# Tuning a minibinder against a carboxymuconolactone decarboxylase-like protein

The target is a bacterial protein containing a carboxymuconolactone decarboxylase-like domain. Its site is mostly helical and mixes charged and hydrophobic side chains.

Target sequence: MGGPEGPPQPPKRLGAPRQSRGARRNPGGLIMARLTPITGKEQVAAKDHAVVDAIVKSRGALQGPFTLFLHSPELAGRVAHLGAFVRFEGSLDMRVRVLAAMTVARELDALYVWGAQTAAARRMGVPETTITAIRDRHTRGLPPDDAQIVEFTRQLLQKHRVDAAAFRAIQQRFGNDGLIQLTGAIGYYSLLAMTVNACELEAGPGADVLKA

Starting 76-residue minibinder: GDNYSPAEVAARAKKLRKLAKRLKDALQDGDKKAAAKAKKKARKAIKKYKNSSHSELRHLAHRLESYILNWGFDDH

Predicted structure:
Amino acid sequence: MGGPEGPPQPPKRLGAPRQSRGARRNPGGLIMARLTPITGKEQVAAKDHAVVDAIVKSRGALQGPFTLFLHSPELAGRVAHLGAFVRFEGSLDMRVRVLAAMTVARELDALYVWGAQTAAARRMGVPETTITAIRDRHTRGLPPDDAQIVEFTRQLLQKHRVDAAAFRAIQQRFGNDGLIQLTGAIGYYSLLAMTVNACELEAGPGADVLKA
Amino acid sequence: GDNYSPAEVAARAKKLRKLAKRLKDALQDGDKKAAAKAKKKARKAIKKYKNSSHSELRHLAHRLESYILNWGFDDH
């Protein structure tokens, strides 16, 4: 006379069921998510190994959101191709791209993206006061050119439209090509942010904390 | 700012594109010696052109800087 099965388990929590607050593993240790991160081509079918190799070749590493995208190898390759343009080949300077990416991460509450983009911002000399302003959802005290990027990005994400004055300021500063590249960067980081959020990818070791 | 003729801009842009390709290829091929050599030249070019009044030269300096600052980092 077997008993009935036990009560249903509650839904698993994002990114770390049973994970302790203990020290992270050595450099390169496993980052947890709702999907097992794909960290090497041995984890995908042989027919897709070339996609993994191309991603690594184009950016020098296989990390972060691409460890999730590789559950769909053709999608991962196409996203990495766009990302290579956004990160390396476009006309916008890195400060502009990083300000936009931090703003996307803040507005979408994307912890992993925030940690990575604040690290990038610091490597290029973005002041802590700027990082703090973006975290706290304001532009007070920012240089006007920086505020312009943050405000454009916030308007697009929050209102889904950009005021005529904000549009003209970006158009005048960067031309039509640069304006479209800025929207492309915002869209790219939004795609990545949504993916890491859906899969609940943990922020990297030592990353800045982002609170909603 | 800088004050180059259109012909000078074109010649400088050509050299910067070749440098950017050399830097990209060295990084992608894992050729550490070639990458280090290209990075040294790129840093000089960045200092010279990052604030250029000529958008083409400024944009190429941005590209060089992006390869130096972003390669191998987890900034997606």

The binder meets the site mainly through its third helix and the tail loop spanning positions 71 to 76. All structures and binding effects here come from computer prediction, not measurement. Each variant edits the running best, initially the starting design, and is compared with it.

## 1. G72Q/D75M

Problem: Binder Gly72 hydrogen-bonds through its backbone to target Arg59 and Gln63, while Asp75 forms salt bridges with target Arg87 and Arg123. What does G72Q/D75M do?

Solution: The variant is predicted to bind more weakly. Gln72 adds contact with target Gly60, and Met75 trades the salt bridges for packing on target Met94 and Ala120. That trade may be poor, though either edit could be responsible.

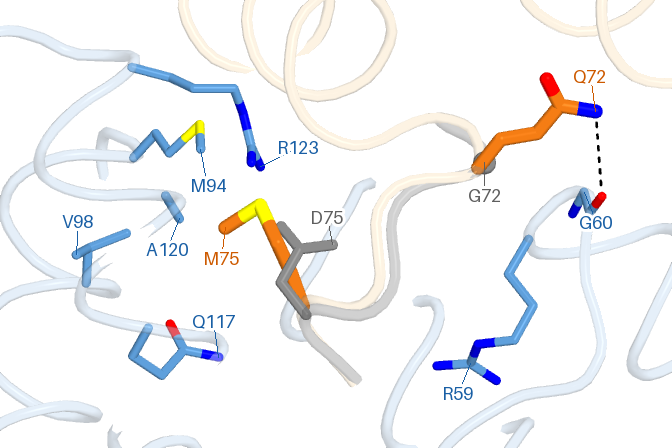
G72Q/D75M near target Arg59, Gly60, Met94 and Arg123, with old side chains gray, new ones orange and target residues blue. Dashes in these pictures mark polar contacts in a single prediction; only those that persist from model to model count as bonds in the text.

## 2. W71Q/D75L

Problem: Binder Trp71 rests against target Ser58, Arg59, Gly60 and Phe88, and Asp75 pairs with target arginines. How does W71Q/D75L fare?

Solution: A large loss is predicted, and the binder cannot be placed reliably. Removing both the aromatic ring and the salt bridges may leave the tail unanchored.

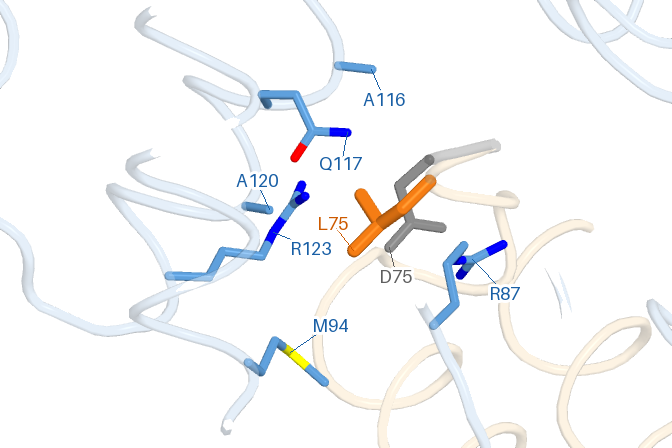
D75L near target Arg87, Met94 and Arg123.

## 3. Q28L/F73Y

Problem: Gln28, on the binder's first helix, touches target Lys57. Binder Phe73 lies against target Arg123, with its backbone bonded to target Arg87. What follows from Q28L/F73Y?

Solution: The pair is computed to be unfavorable. Both side chains keep their partners, but the backbone bond disappears and binder Tyr67 stops packing on target Glu89. These small shifts offer no clear explanation.

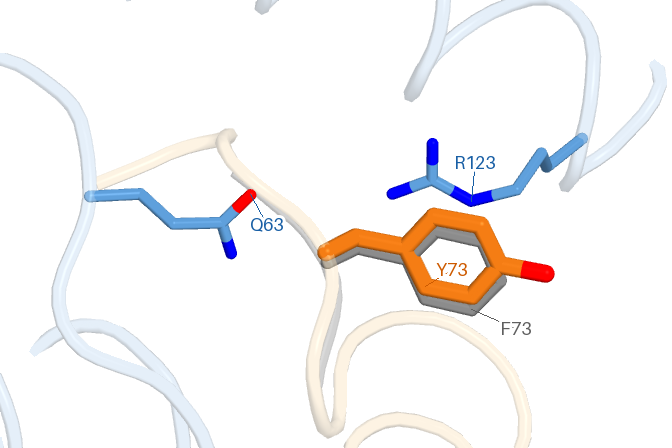
F73Y near target Gln63 and Arg123.

## 4. R63N/L69I

Problem: On the binder's third helix, Arg63 forms a salt bridge with target Glu89 and Leu69 touches target Met94. What is the effect of R63N/L69I?

Solution: The edits are predicted to be tolerated, with little change. Ile69 keeps the Met94 contact, while Asn63 hydrogen-bonds to the backbone of target Phe88 and Gly90, perhaps offsetting the lost salt bridge.

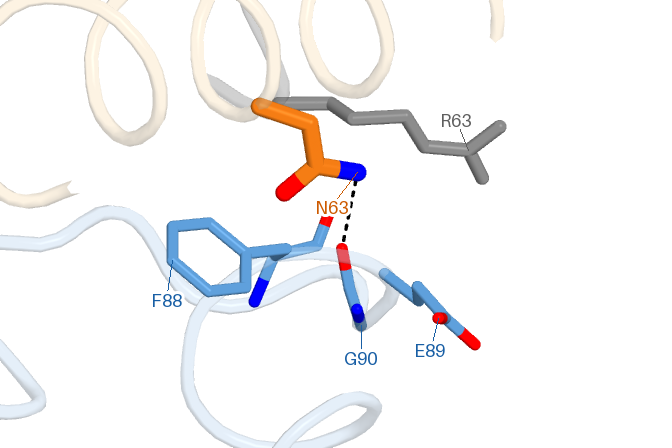
R63N near target Phe88, Glu89 and Gly90.

## 5. H59F/D74Q

Problem: Binder His59 touches target Ser91. Binder Asp74 contacts target Gln63 and hydrogen-bonds to target Tyr112. Does H59F/D74Q help or hurt?

Solution: It is predicted to weaken binding. Phe59 spreads onto target Glu89 and Gly90, and Gln74 bonds to both former partners, but binder His76 loses its bond to target Arg59. Removing a negative charge near the target's arginines may contribute.

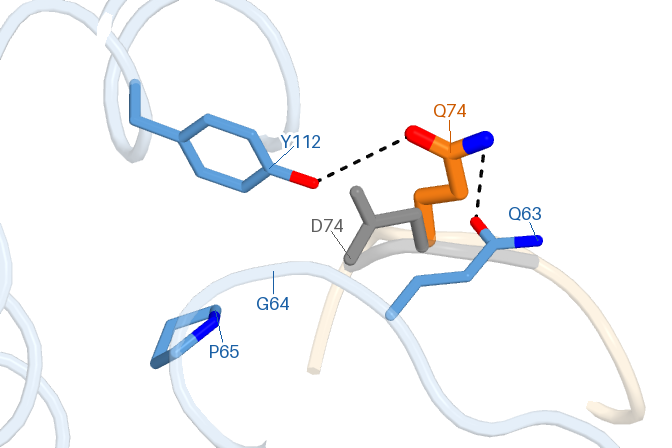
D74Q near target Gln63 and Tyr112.

## 6. D74Y/H76F

Problem: Binder Asp74 bonds to target Tyr112, and the terminal His76 nestles among target Pro65, Tyr112, Val113, Ala116 and Leu192. What happens with D74Y/H76F?

Solution: Weaker binding is predicted. Tyr74 only grazes the target, Phe76 keeps most of the packing, and binder Gly72 loses its backbone bond to target Arg59. The bulkier tail probably sits less well.

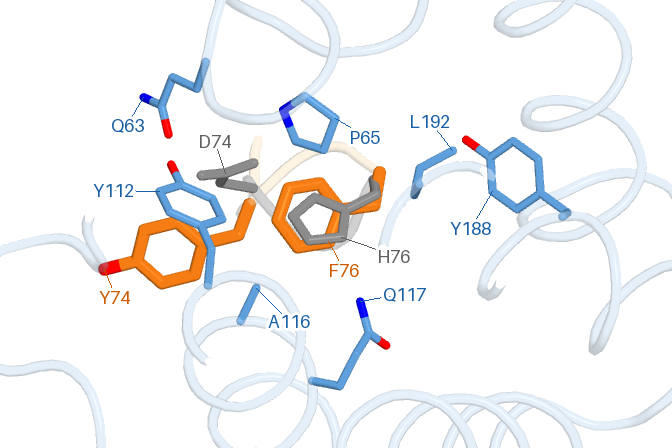
D74Y/H76F near target Gln63, Pro65, Tyr112 and Leu192.

## 7. Y67K/L69R

Problem: Binder Tyr67 lies on target Phe88 and hydrogen-bonds to target Glu89, while Leu69 touches target Met94. How does Y67K/L69R compare?

Solution: The result is a predicted loss. Arg69 reaches target Met124, but Lys67 contacts only Phe88, and binder Arg63 loses its salt bridge. The tyrosine may help organize the contacts around Glu89.

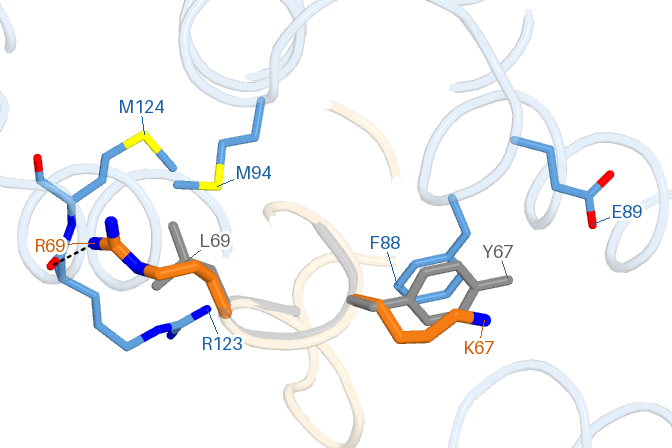
Y67K/L69R near target Phe88, Glu89, Met94 and Met124.

## 8. R63E/D74E

Problem: Binder Arg63 pairs with target Glu89, and Asp74 bonds to target Tyr112. What does R63E/D74E bring?

Solution: The variant is predicted to bind far more weakly. Glu74 retains the hydrogen bond, whereas Glu63 merely brushes target Phe88. Repulsion between Glu63 and target Glu89 is a plausible cause, though neither edit is tested alone.

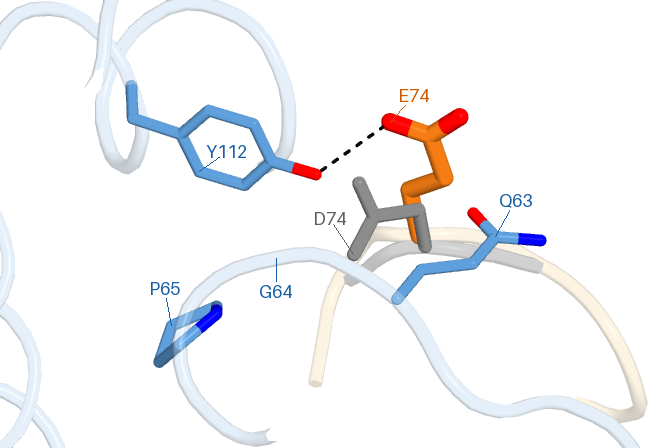
D74E near target Gln63 and Tyr112.

## 9. K24N/R63Y

Problem: Binder Lys24, on the first helix, and Arg63 both form salt bridges with target Glu89. What comes of K24N/R63Y?

Solution: It is predicted to be severely damaging, and no trustworthy binding arrangement emerges. Glu89 is left without either positive partner, which may matter more than losing Arg63 alone.

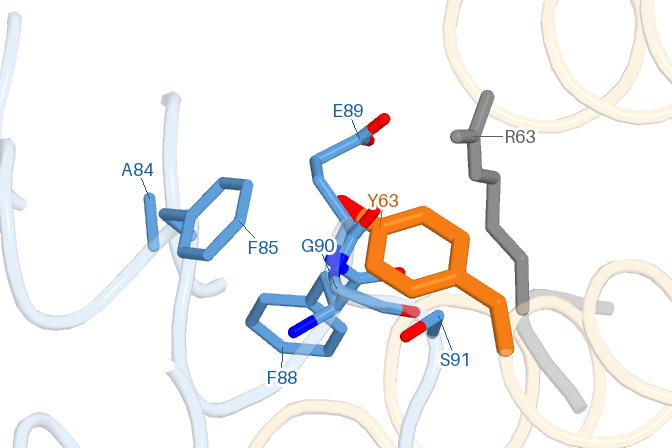
R63Y near target Phe88, Glu89 and Ser91, with the variant laid onto the earlier design's pose.

## 10. R63I/Y67R

Problem: Binder Arg63 and Tyr67, a helical turn apart, both grip target Glu89. How does R63I/Y67R perform?

Solution: It is computed to be strongly unfavorable. Both new residues only skim target Phe88, and binder Trp71 loses contact with that ring. Moving the positive charge along the helix apparently cannot replace the original arrangement.

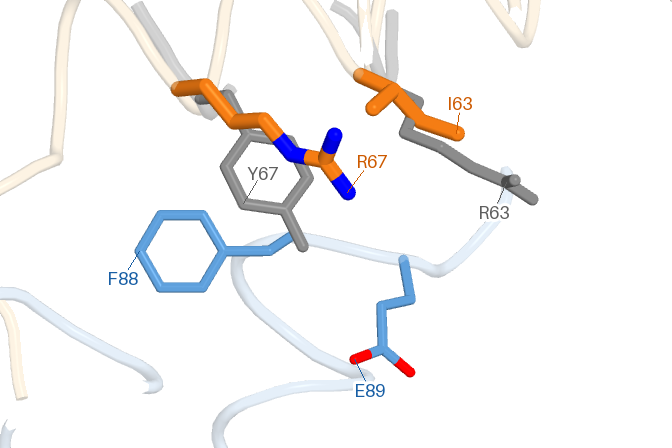
R63I/Y67R near target Phe88 and Glu89.

## 11. Y67N/D75N

Problem: Binder Tyr67 covers target Phe88 and Glu89, and Asp75 pairs with target Arg87 and Arg123. What is expected of Y67N/D75N?

Solution: Much weaker binding is predicted, with the binder's position left uncertain. Asparagine supplies neither the ring nor the charge, so helix and tail may loosen together.

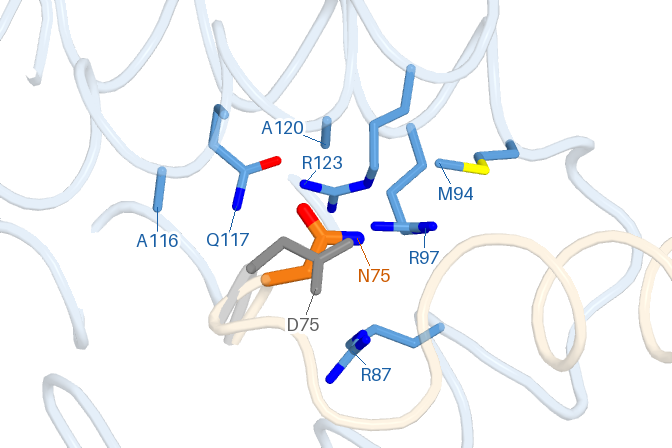
D75N near target Arg87, Gln117 and Arg123.

## 12. W71Y/D75P

Problem: Binder Trp71 lies along target Ser58 to Gly60 and touches Phe88. Binder Asp75 has its salt bridges, plus backbone bonds to target Gln117 and Tyr189. What does W71Y/D75P do?

Solution: The variant is predicted to bind more tightly and becomes the running best. Tyr71 keeps the aromatic packing and adds a hydrogen bond to the backbone of target Lys57. Pro75 rests on target Gln63 and Ala116 and may stiffen the tail. The credit cannot be divided, but the Asp75 salt bridges appear dispensable here.

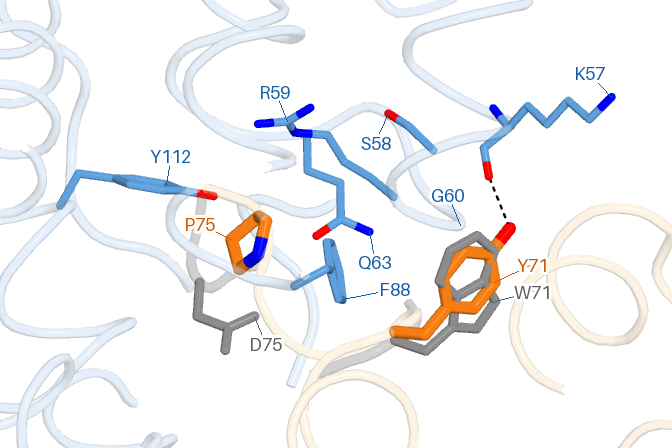
W71Y/D75P near target Lys57, Arg59, Gln63 and Phe88.

## 13. Y67H/N70Q

Problem: Binder Tyr67 bonds to target Glu89. Binder Asn70, at the helix's end, bonds to target Arg87 and touches target Phe88 and Met94. How does Y67H/N70Q fare?

Solution: A loss is predicted. Gln70 gains a hydrogen bond to target Arg97, but His67 misses Glu89, and binder Ser66 and Tyr71 slip off Phe88. Histidine may be too short to stand in for tyrosine.

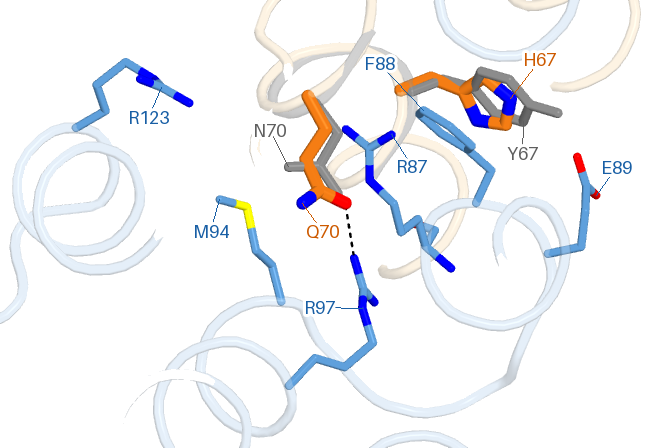
Y67H/N70Q near target Arg87, Phe88, Glu89 and Arg97.

## 14. Y67R/H76F

Problem: Binder Tyr67 spans target Phe88 and Glu89, and His76 sits in the pocket lined by target Pro65, Tyr112 and Leu192. What follows from Y67R/H76F?

Solution: The pair is predicted to weaken binding greatly. Phe76 keeps the pocket contacts and adds target Ala116. Arg67 forms a salt bridge with Glu89, but binder Arg63 loses its own, and packing around Phe88 thins. Losing the tyrosine is again a suspect, although the contacts hardly explain so large a drop.

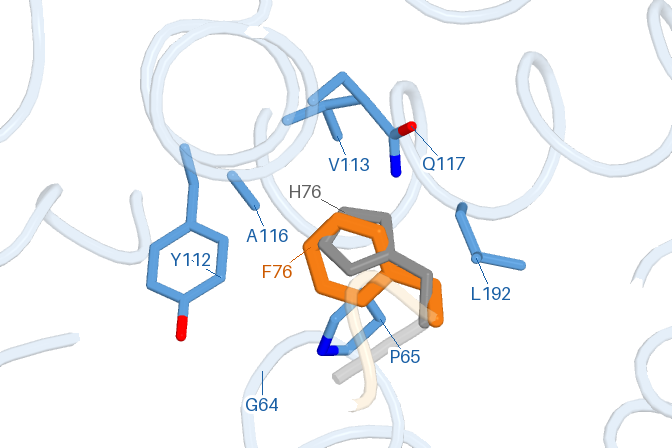
H76F near target Pro65, Tyr112, Val113 and Leu192.

## 15. L69F/N70F

Problem: Binder Leu69 and Asn70 both touch target Met94, and Asn70 also contacts target Phe88 and bonds to target Arg87. What is the effect of L69F/N70F?

Solution: It is predicted to be advantageous, and this variant becomes the running best. Phe69 packs against target Met94, Arg123 and Met124, while Phe70 meets target Phe88, Met94 and Val98. Together the rings probably bury enough hydrophobic surface to outweigh the lost hydrogen bonds.

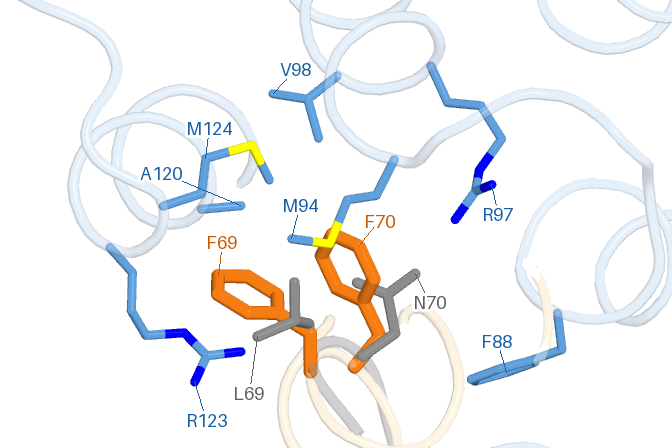
L69F/N70F near target Phe88, Met94, Val98 and Met124.

## 16. R63V/P75A

Problem: Binder Arg63 pairs with target Glu89, and Pro75 touches target Ala116. How does R63V/P75A compare?

Solution: Predicted binding is essentially unchanged, so the running best stays. Val63 still touches Glu89, binder His59 gains bonds to the nearby target backbone, and Ala75 restores backbone bonds to target Gln117 and Tyr189. These may balance the lost salt bridge and proline packing.

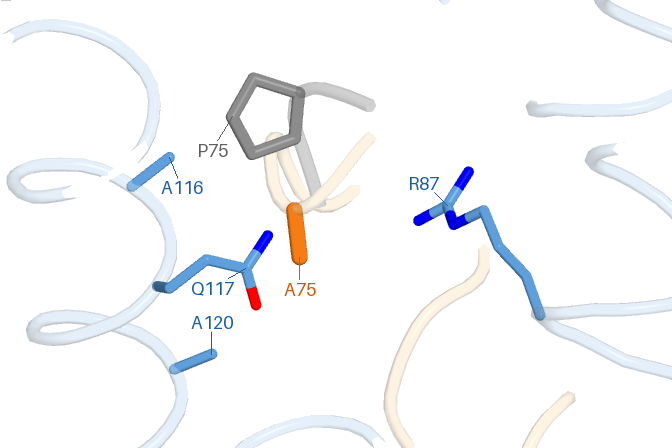
P75A near target Ala116 and Gln117, with the old binder laid onto the new pose.

## The best design

Variant 15 is the best overall, carrying L69F/N70F/W71Y/D75P. It is predicted to bind more tightly than the starting design, and its interface is modelled with confidence.

Final sequence: GDNYSPAEVAARAKKLRKLAKRLKDALQDGDKKAAAKAKKKARKAIKKYKNSSHSELRHLAHRLESYIFFYGFDPH

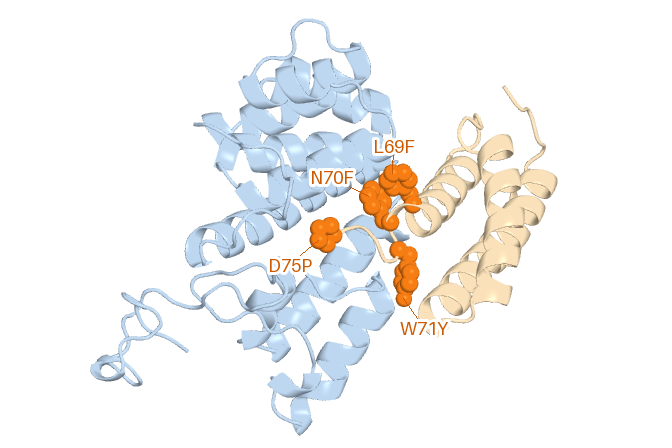
The whole final complex, with the target pale blue, the binder pale orange and side chains that differ from the start as orange spheres.

## What this target wants

Because the edits come in pairs, single-position preferences are inferences. The predictions favor an aromatic cluster on the binder: phenylalanines at 69 and 70 over the target's hydrophobic patch around Met94, and tyrosine at 71 along target Lys57 to Gly60. They also favor keeping binder Tyr67 against target Phe88 and Glu89, since every variant replacing it is predicted to lose ground.

Target Glu89 appears to suit positive partners such as binder Lys24 and Arg63, although asparagine or valine at 63 is tolerated in variants that retain Lys24 and Tyr67. In the binder's tail, the predictions favor keeping Gly72, Phe73, Asp74 and His76, with compact proline or alanine at 75. They argue against an acid at binder position 63, removing both positive partners of Glu89, and adding bulk to the tail.